# Side-chain edits at a minibinder's interface with an MPN domain protein

An isoleucine on one helix of the target lay beneath successive turns of the binder, offering both a nonpolar side chain and a backbone hydrogen-bond partner. The target was an MPN domain-containing protein from an unclassified Novosphingobium, possibly a single domain of it, and the binder was an 86-residue helical minibinder.

Target sequence: MLAASDRQILEACGHLNEVGSMIVGARALVLASLQEAVTRTKVDPDDANFTNYLSLKLGGRPHEELHAIFVDHAGGFIAEELISIGGTGRVDAKVSVIIRRSIELAASGFYLVHNHPSKCPNPSPDDVRATRQISSVARALEIDLIDHFVIAGRRVVSMRGLDLL

Starting binder sequence: MSEEEREALRRFFEEDPDNVHEFAVLTGARIIQLARRRGERLTLERLDREIEEVLKRFKKYFPDDVLKEMREIARRVVREWLRLNR

The two are predicted to dock like this:
């Protein structure tokens, strides 16, 4: 349940003082509450809880992270999984991991989410091309990429909302 | 299929020869999963028909040699799965 950044905060503190432990605990409780609201029965990307969840989880991360949120045929949340860190790895490796996990989780579709540490939420041309490739390969197996969100600080941008998908 | 989608698929398969193999394996696995979800009887004959139906949908997107390779690999996956789940 602890995110990677939470573990880093705890480790950086070394001998955790009461304040450091309280900060991590409060963030974890807020994340859990937002995650519960987002995952209750149906993922709703227009819900402010969804936007707040993504921003809190990813908006301050120091490296790019790509996550997939897997859903069932009714849009119900199944799992959220880290796919890659730092923009490393080939697009085909990301496609294969996403498809394999979709099958293992019995997902009908997925969202992609990644952050830009630079605070600019605009998708790059490379982001769009990679996303379209992932979508095309997954769709060939009846697995839908529903949307791809880019997170920069508190900003959340939808690629489908920008008509990029 | 749009021209952009066709190009994306072609690039995916051209960038790494192993992509055909991996995709074909995943196709076999997905066919088994879909058949199980629908409550279908899982026989080699039934699953082989499902492979052909998927490949019909892909004819516009892949060269014939890719489709032939995908068929052979997907059939091997289905046969191995049936052997292990007898």
């Amino acid at each position: 349940m602890l995110a990677a950044s939470d573990r880093q905060i705890l480790e950086a503190c070394g001998h955790l003082n009461e304040v450091g432990s309280m900060i991590v605990g409060a963030r974890a409780l807020v994340l859990a509450s937002l995650q519960e609201a987002v995952t209750r029965t149906k993922v709703d990307p227009d819900d402010a809880n969804f936007t707040n969840y993504l921003s809190l989880k990813l908006g301050g991360r120091p490296h790019e992270e790509l996550h997939a949120i897997f859903v069932d045929h009714a849009g119900g949340f199944i799992a959220e999984e880290l796919i890659s860190i730092g923009g490393t790895g080939r697009v085909d490796a990301k496609v294969s991991v996403i498809i394999r996990r979709s099958i293992e989780l019995a997902a009908s579709g997925f969202y992609l989410v990644h952050n830009h540490p630079s605070k600019c939420p605009n998708p790059s041309p490379d982001d769009v091309r990679a996303t379209r490739q992932i979508s095309s390969v997954a769709r060939a197996l009846e697995i839908d990429l529903i949307d791809h969100f880019v997170i920069a600080g508190r900003r959340v941008v939808s690629m489908r909302g920008l008509d990029l998908l | 299929m749009s021209e952009e989608e066709r190009e994306a698929l072609r690039r995916f398969f051209e960038e790494d020869p192993d992509n055909v193999h991996e995709f074909a394996v995943l196709t076999g696995a997905r066919i088994i999963q879909l058949a199980r979800r629908r409550g279908e009887r899982l026989t080699l004959e039934r699953l082989d028909r499902e492979i052909e139906e998927v490949l019909k949908r892909f004819k516009k997107y892949f060269p014939d040699d890719v489709l032939k390779e995908m068929r052979e690999i997907a059939r091997r996956v289905v046969r191995e799965w049936l052997r292990l789940n007898r």

That isoleucine, I103, and the target's L141 faced binder helix 2, while helix 1 ran along target residues R132 to R139. All structures and binding changes described here were computed predictions, not measurements. Each design was made from, and compared with, the working design, meaning the best so far.

## Helix 2 and the adjoining face of helix 1

The first design changed L to I at position 26, and predicted binding diminished. In helix 2, the leucine had rested against target I99, R100 and I103, whereas the variant could not be placed with confidence. Isoleucine is equally large and nonpolar but branches nearer the backbone, which suggested that shape mattered here.

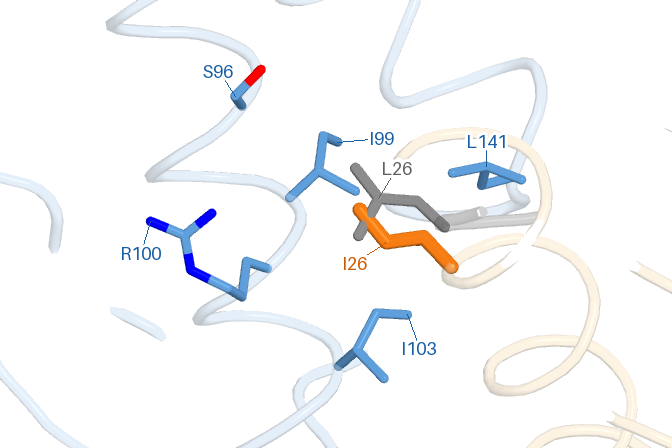
L to I at position 26, with the old side chain in gray, the new one in orange and target S96, I99, R100, I103 and L141 in blue. Throughout, dashed lines are the polar contacts of just the one model drawn; the text goes by what most predictions agree on, which may be fewer bonds.

Changing L to N at position 26 was expected to weaken binding. No reliable complex emerged. A shorter, polar amide was probably a poor substitute for leucine against the target's I99 and I103.

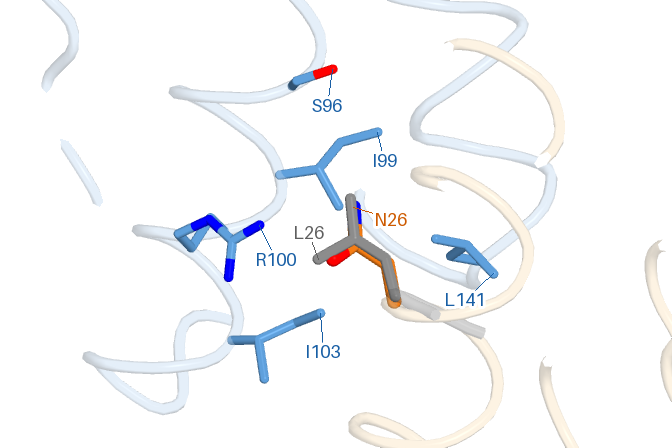
L to N at position 26, overlaid on the earlier pose near target I99, R100 and I103.

The design combining E to Q at position 5, F to K at position 12 and R to Q at position 30 was predicted to be less able to bind. Its placement was uncertain. Previously, binder E5 had paired with target R139, and binder F12 had covered target D92, V95, Q133 and V137. Binder R30 had lain against target I103 and L141, hydrogen-bonding to the backbone of L141 and E142. Loss of the charge pair, the ring or the arginine's reach could each have contributed.

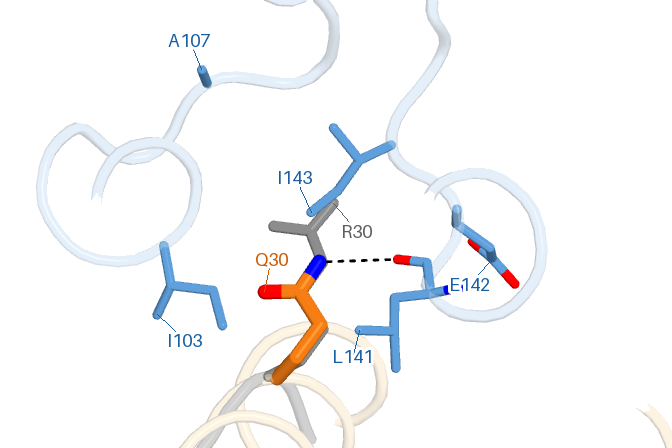
R to Q at position 30, among target I103, A107, L141, E142 and I143.

With E to M at position 5, A to G at position 8 and R to L at position 30, modelled binding declined. No dependable pose was found. Methionine could not keep the salt bridge to target R139, glycine lacked the methyl that had met target Q133, and leucine's side chain could not donate hydrogen bonds. Their separate effects were unresolved.

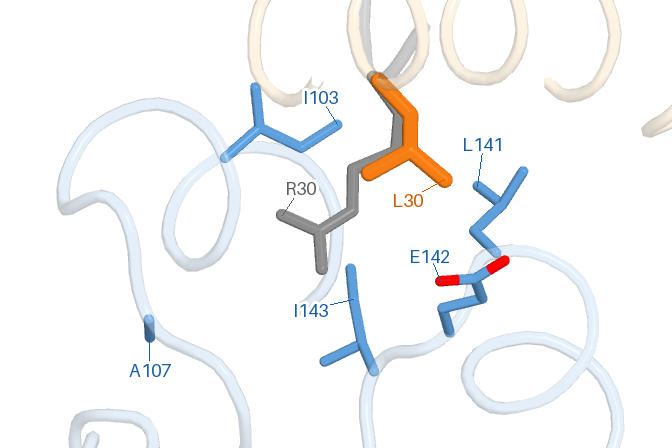
R to L at position 30, overlaid on the earlier pose near target I103, L141 and E142.

The prediction for Q to R at position 33 was weaker binding. This helix 2 glutamine had touched target I103 and hydrogen-bonded to its backbone, but the variant had no well-defined placement. A longer, charged side chain may have been unable to reproduce that close approach.

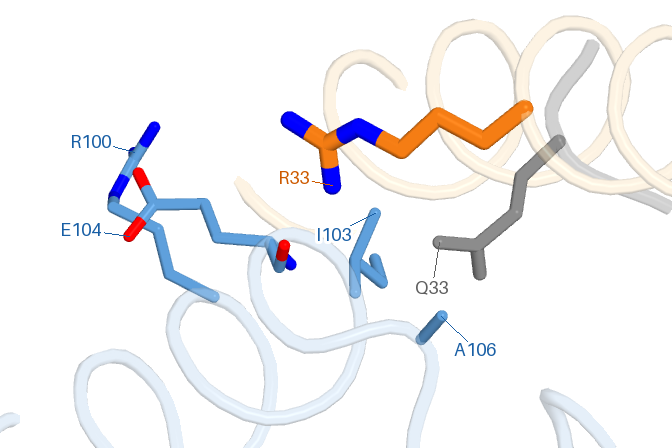
Q to R at position 33, overlaid on the earlier pose beside target R100, I103, E104 and A106.

The design with L to D at position 26 was modelled as less able to bind, and its pose was unresolved. Although target R100 offered a nearby positive charge, the likely cost of burying a carboxylate beside target I99 and I103 argued against it. Together, the edits at this position pointed to a need for both leucine's hydrophobicity and its shape.

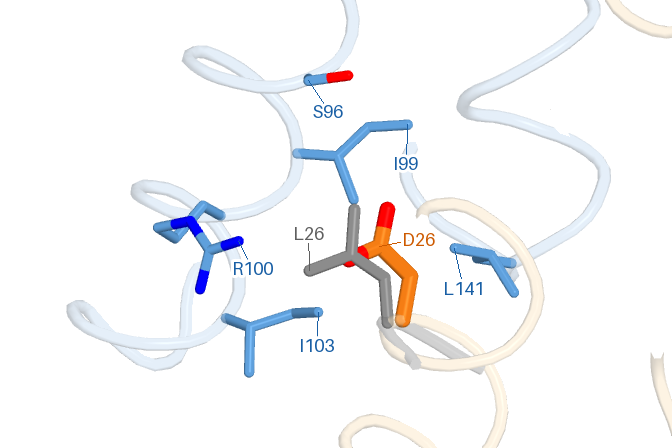
L to D at position 26, overlaid on the earlier pose near target I99, R100 and I103.

The next design carried L to F at position 9, A to L at position 29 and R to E at position 30; computed binding diminished. Binder L9 had sat against target S136 and V137, and binder A29 had only grazed target I103. Larger residues might have crowded these sites, while glutamate could not replace arginine's hydrogen bonds to the target backbone. With no trustworthy pose and the edits combined, none could be singled out.

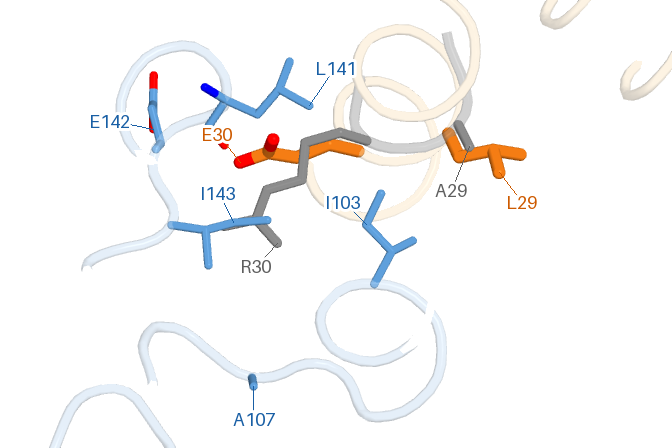
R to E at position 30 and A to L at position 29, overlaid on the earlier pose near target I103, L141 and E142.

## The patch around target A140 and L141

Changing F to V at position 58 was expected to leave binding about the same, and the edit was not retained. The helix 3 phenylalanine had leaned on target A140, whereas valine made no persistent target contact. Binder R30 gained contact with target I143 as binder T27 lost contact with target L141. The ring appeared dispensable.

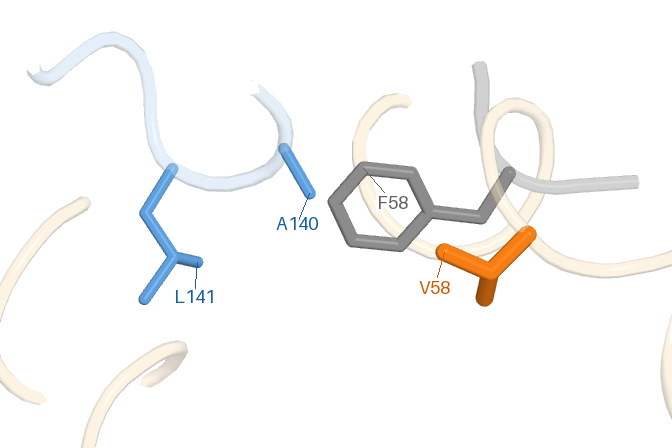
F to V at position 58, beside target A140 and L141.

The design with R to Y at position 30 was predicted to bind less well. It could not be positioned reliably. A rigid ring probably could not match arginine's combination of a flexible stem along target I103 and L141 and a tip bonded to the target backbone. This single edit was consistent with the earlier combinations that removed R30.

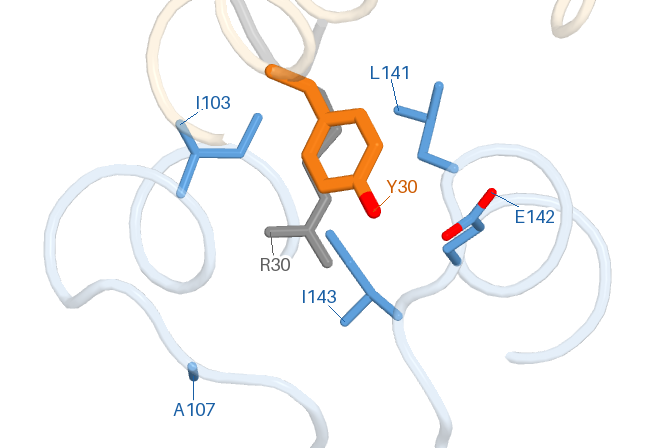
R to Y at position 30, overlaid on the earlier pose near target I103, L141 and E142.

With F to Y at position 58, predicted binding fell, and no convincing complex formed. Because valine had been tolerated, lost contact with target A140 was an unlikely cause. The added hydroxyl may instead have been too bulky or polar for its surroundings. The starting sequence remained the working design.

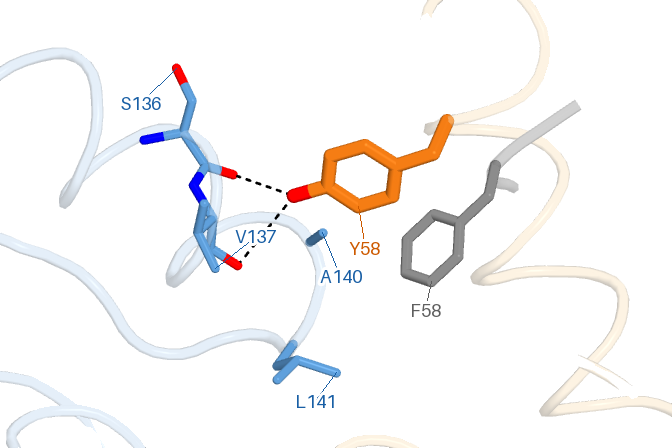
F to Y at position 58, near target S136, V137, A140 and L141.

## Helix 1 and its loop near target D92

The edit D to N at position 16 was predicted to strengthen binding greatly, and it entered the working design. The loop aspartate had formed a salt bridge with target R90 but also lay close to the negative D92. Neutral asparagine only brushed both, suggesting that relief of repulsion outweighed the lost charge pair. Along helix 1, binder R11 and the A8 backbone gained hydrogen bonds to target Q133, and binder L9 reached target A140. Binder E4 lost its salt bridge to target R132.

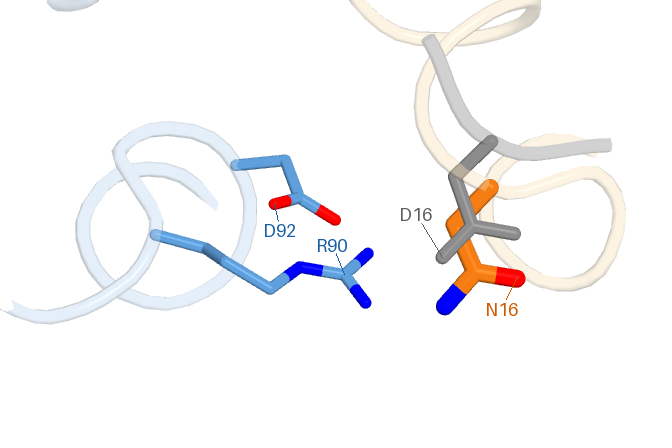
D to N at position 16, beside target R90 and D92.

The design with F to Y at position 12 was modelled as better able to bind, and the edit was carried forward. The ring kept its contacts with target D92, V95 and V137 and added a hydrogen bond to target S96. Farther away, binder R37 gained one to target S108. The new hydroxyl plausibly helped because it found a partner without sacrificing aromatic packing.

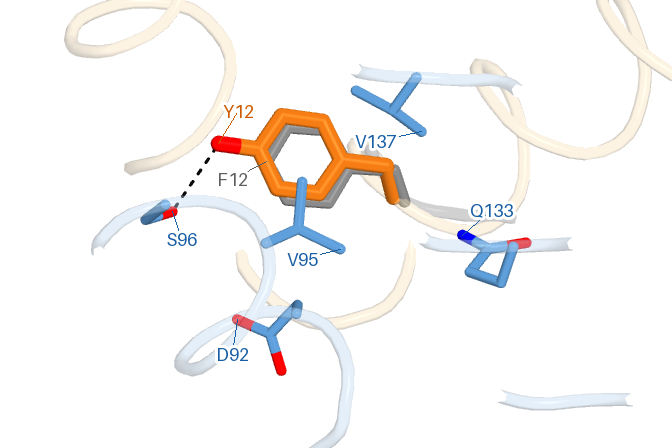
F to Y at position 12, among target D92, V95, S96, Q133 and V137.

## Along helix 2 and the start of helix 1

The edit Q to R at position 33 was made again, now alongside binder N16 and Y12; predicted binding dropped sharply, and it was discarded. Glutamine had still been touching target I103 and bonding to its backbone, while arginine again left the pose uncertain. Gains elsewhere apparently could not compensate for disturbing this site.

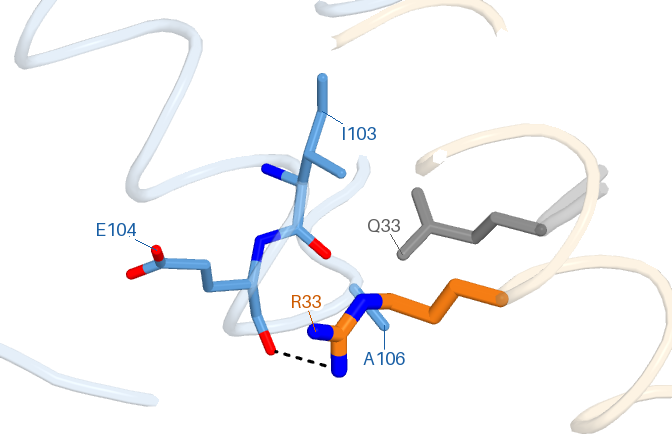
Q to R at position 33, beside target I103, E104 and A106.

Together, E to D at position 5, A to G at position 8 and R to P at position 41 were expected to strengthen binding, and all were kept. By this stage, binder E5 merely rested against target S136. Aspartate kept that contact, added a hydrogen bond, and both touched and formed a salt bridge with target R139. Glycine gave up alanine's packing and backbone hydrogen bond with target Q133, and loop position 41 had no lasting target contact before or after.

Elsewhere, binder E15 gained a hydrogen bond to target Q133, binder R38 paired with target E142, and binder L9 left target A140. The shorter acid offered a plausible explanation, but no design isolated its contribution.

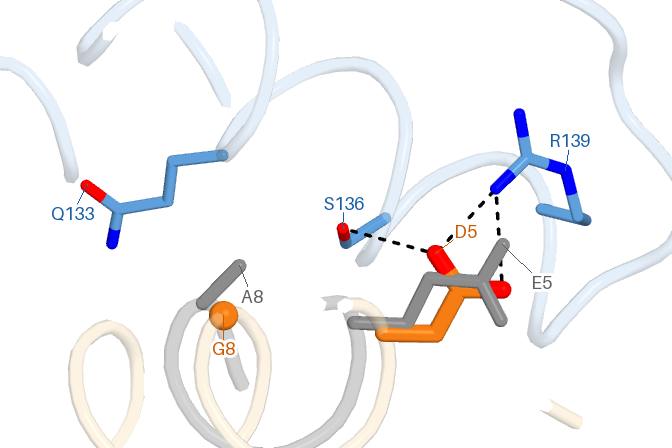
E to D at position 5 and A to G at position 8, with the old binder overlaid on the new pose near target Q133, S136 and R139.

The design with T to A at position 27 was predicted to bind about as well as the working design and was not adopted. Threonine, in helix 2, had lain against target L141, which alanine scarcely reached. Binder N19 also lost a hydrogen bond to target S96. Neither contact seemed essential in this background.

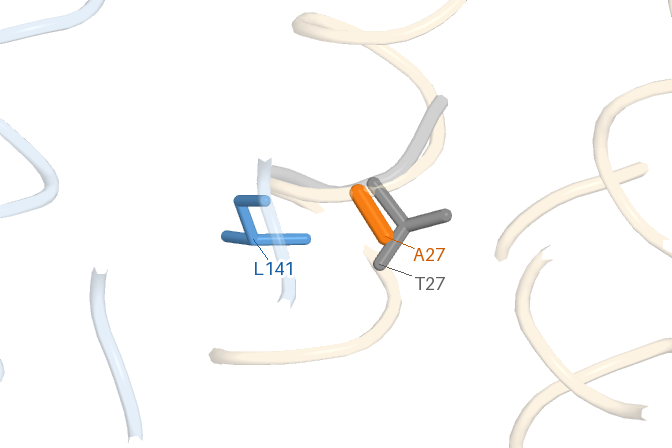
T to A at position 27, beside target L141.

## The interface as a whole

The best design carried D5, G8, Y12, N16 and P41. It had a confidently modelled interface and was predicted to bind far better than the start.

Final binder sequence: MSEEDREGLRRYFEENPDNVHEFAVLTGARIIQLARRRGEPLTLERLDREIEEVLKRFKKYFPDDVLKEMREIARRVVREWLRLNR

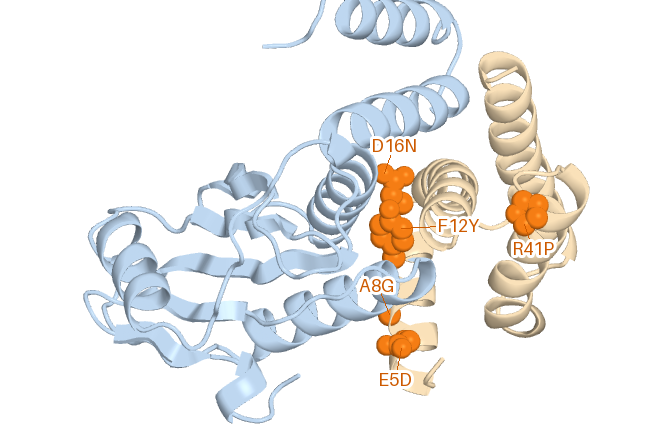
The final complex, with the target in pale blue, the binder in pale orange and side chains that differ from the start as orange spheres.

The predictions favored a helix 2 fitted closely around target I103. This meant leucine at position 26 for nonpolar packing, arginine at 30 to span target I103 and L141 and bond to backbone, and glutamine at 33 for a short-range hydrogen bond. Binder F23 covered target V137, A140 and L141, and binder E22 paired with target R100, though neither was varied.

Along helix 1 and its loop, the predictions favored tyrosine at 12, within reach of target S96, and a neutral amide at 16, beside target D92. A short acid at 5, facing target S136 and R139, was supported only as part of a combined edit. Binder positions 27 and 58 each tolerated a smaller side chain. The predictions disfavored an acid at 16, polar or beta-branched residues at 26, replacement of the arginine at 30, arginine at 33 and tyrosine at 58.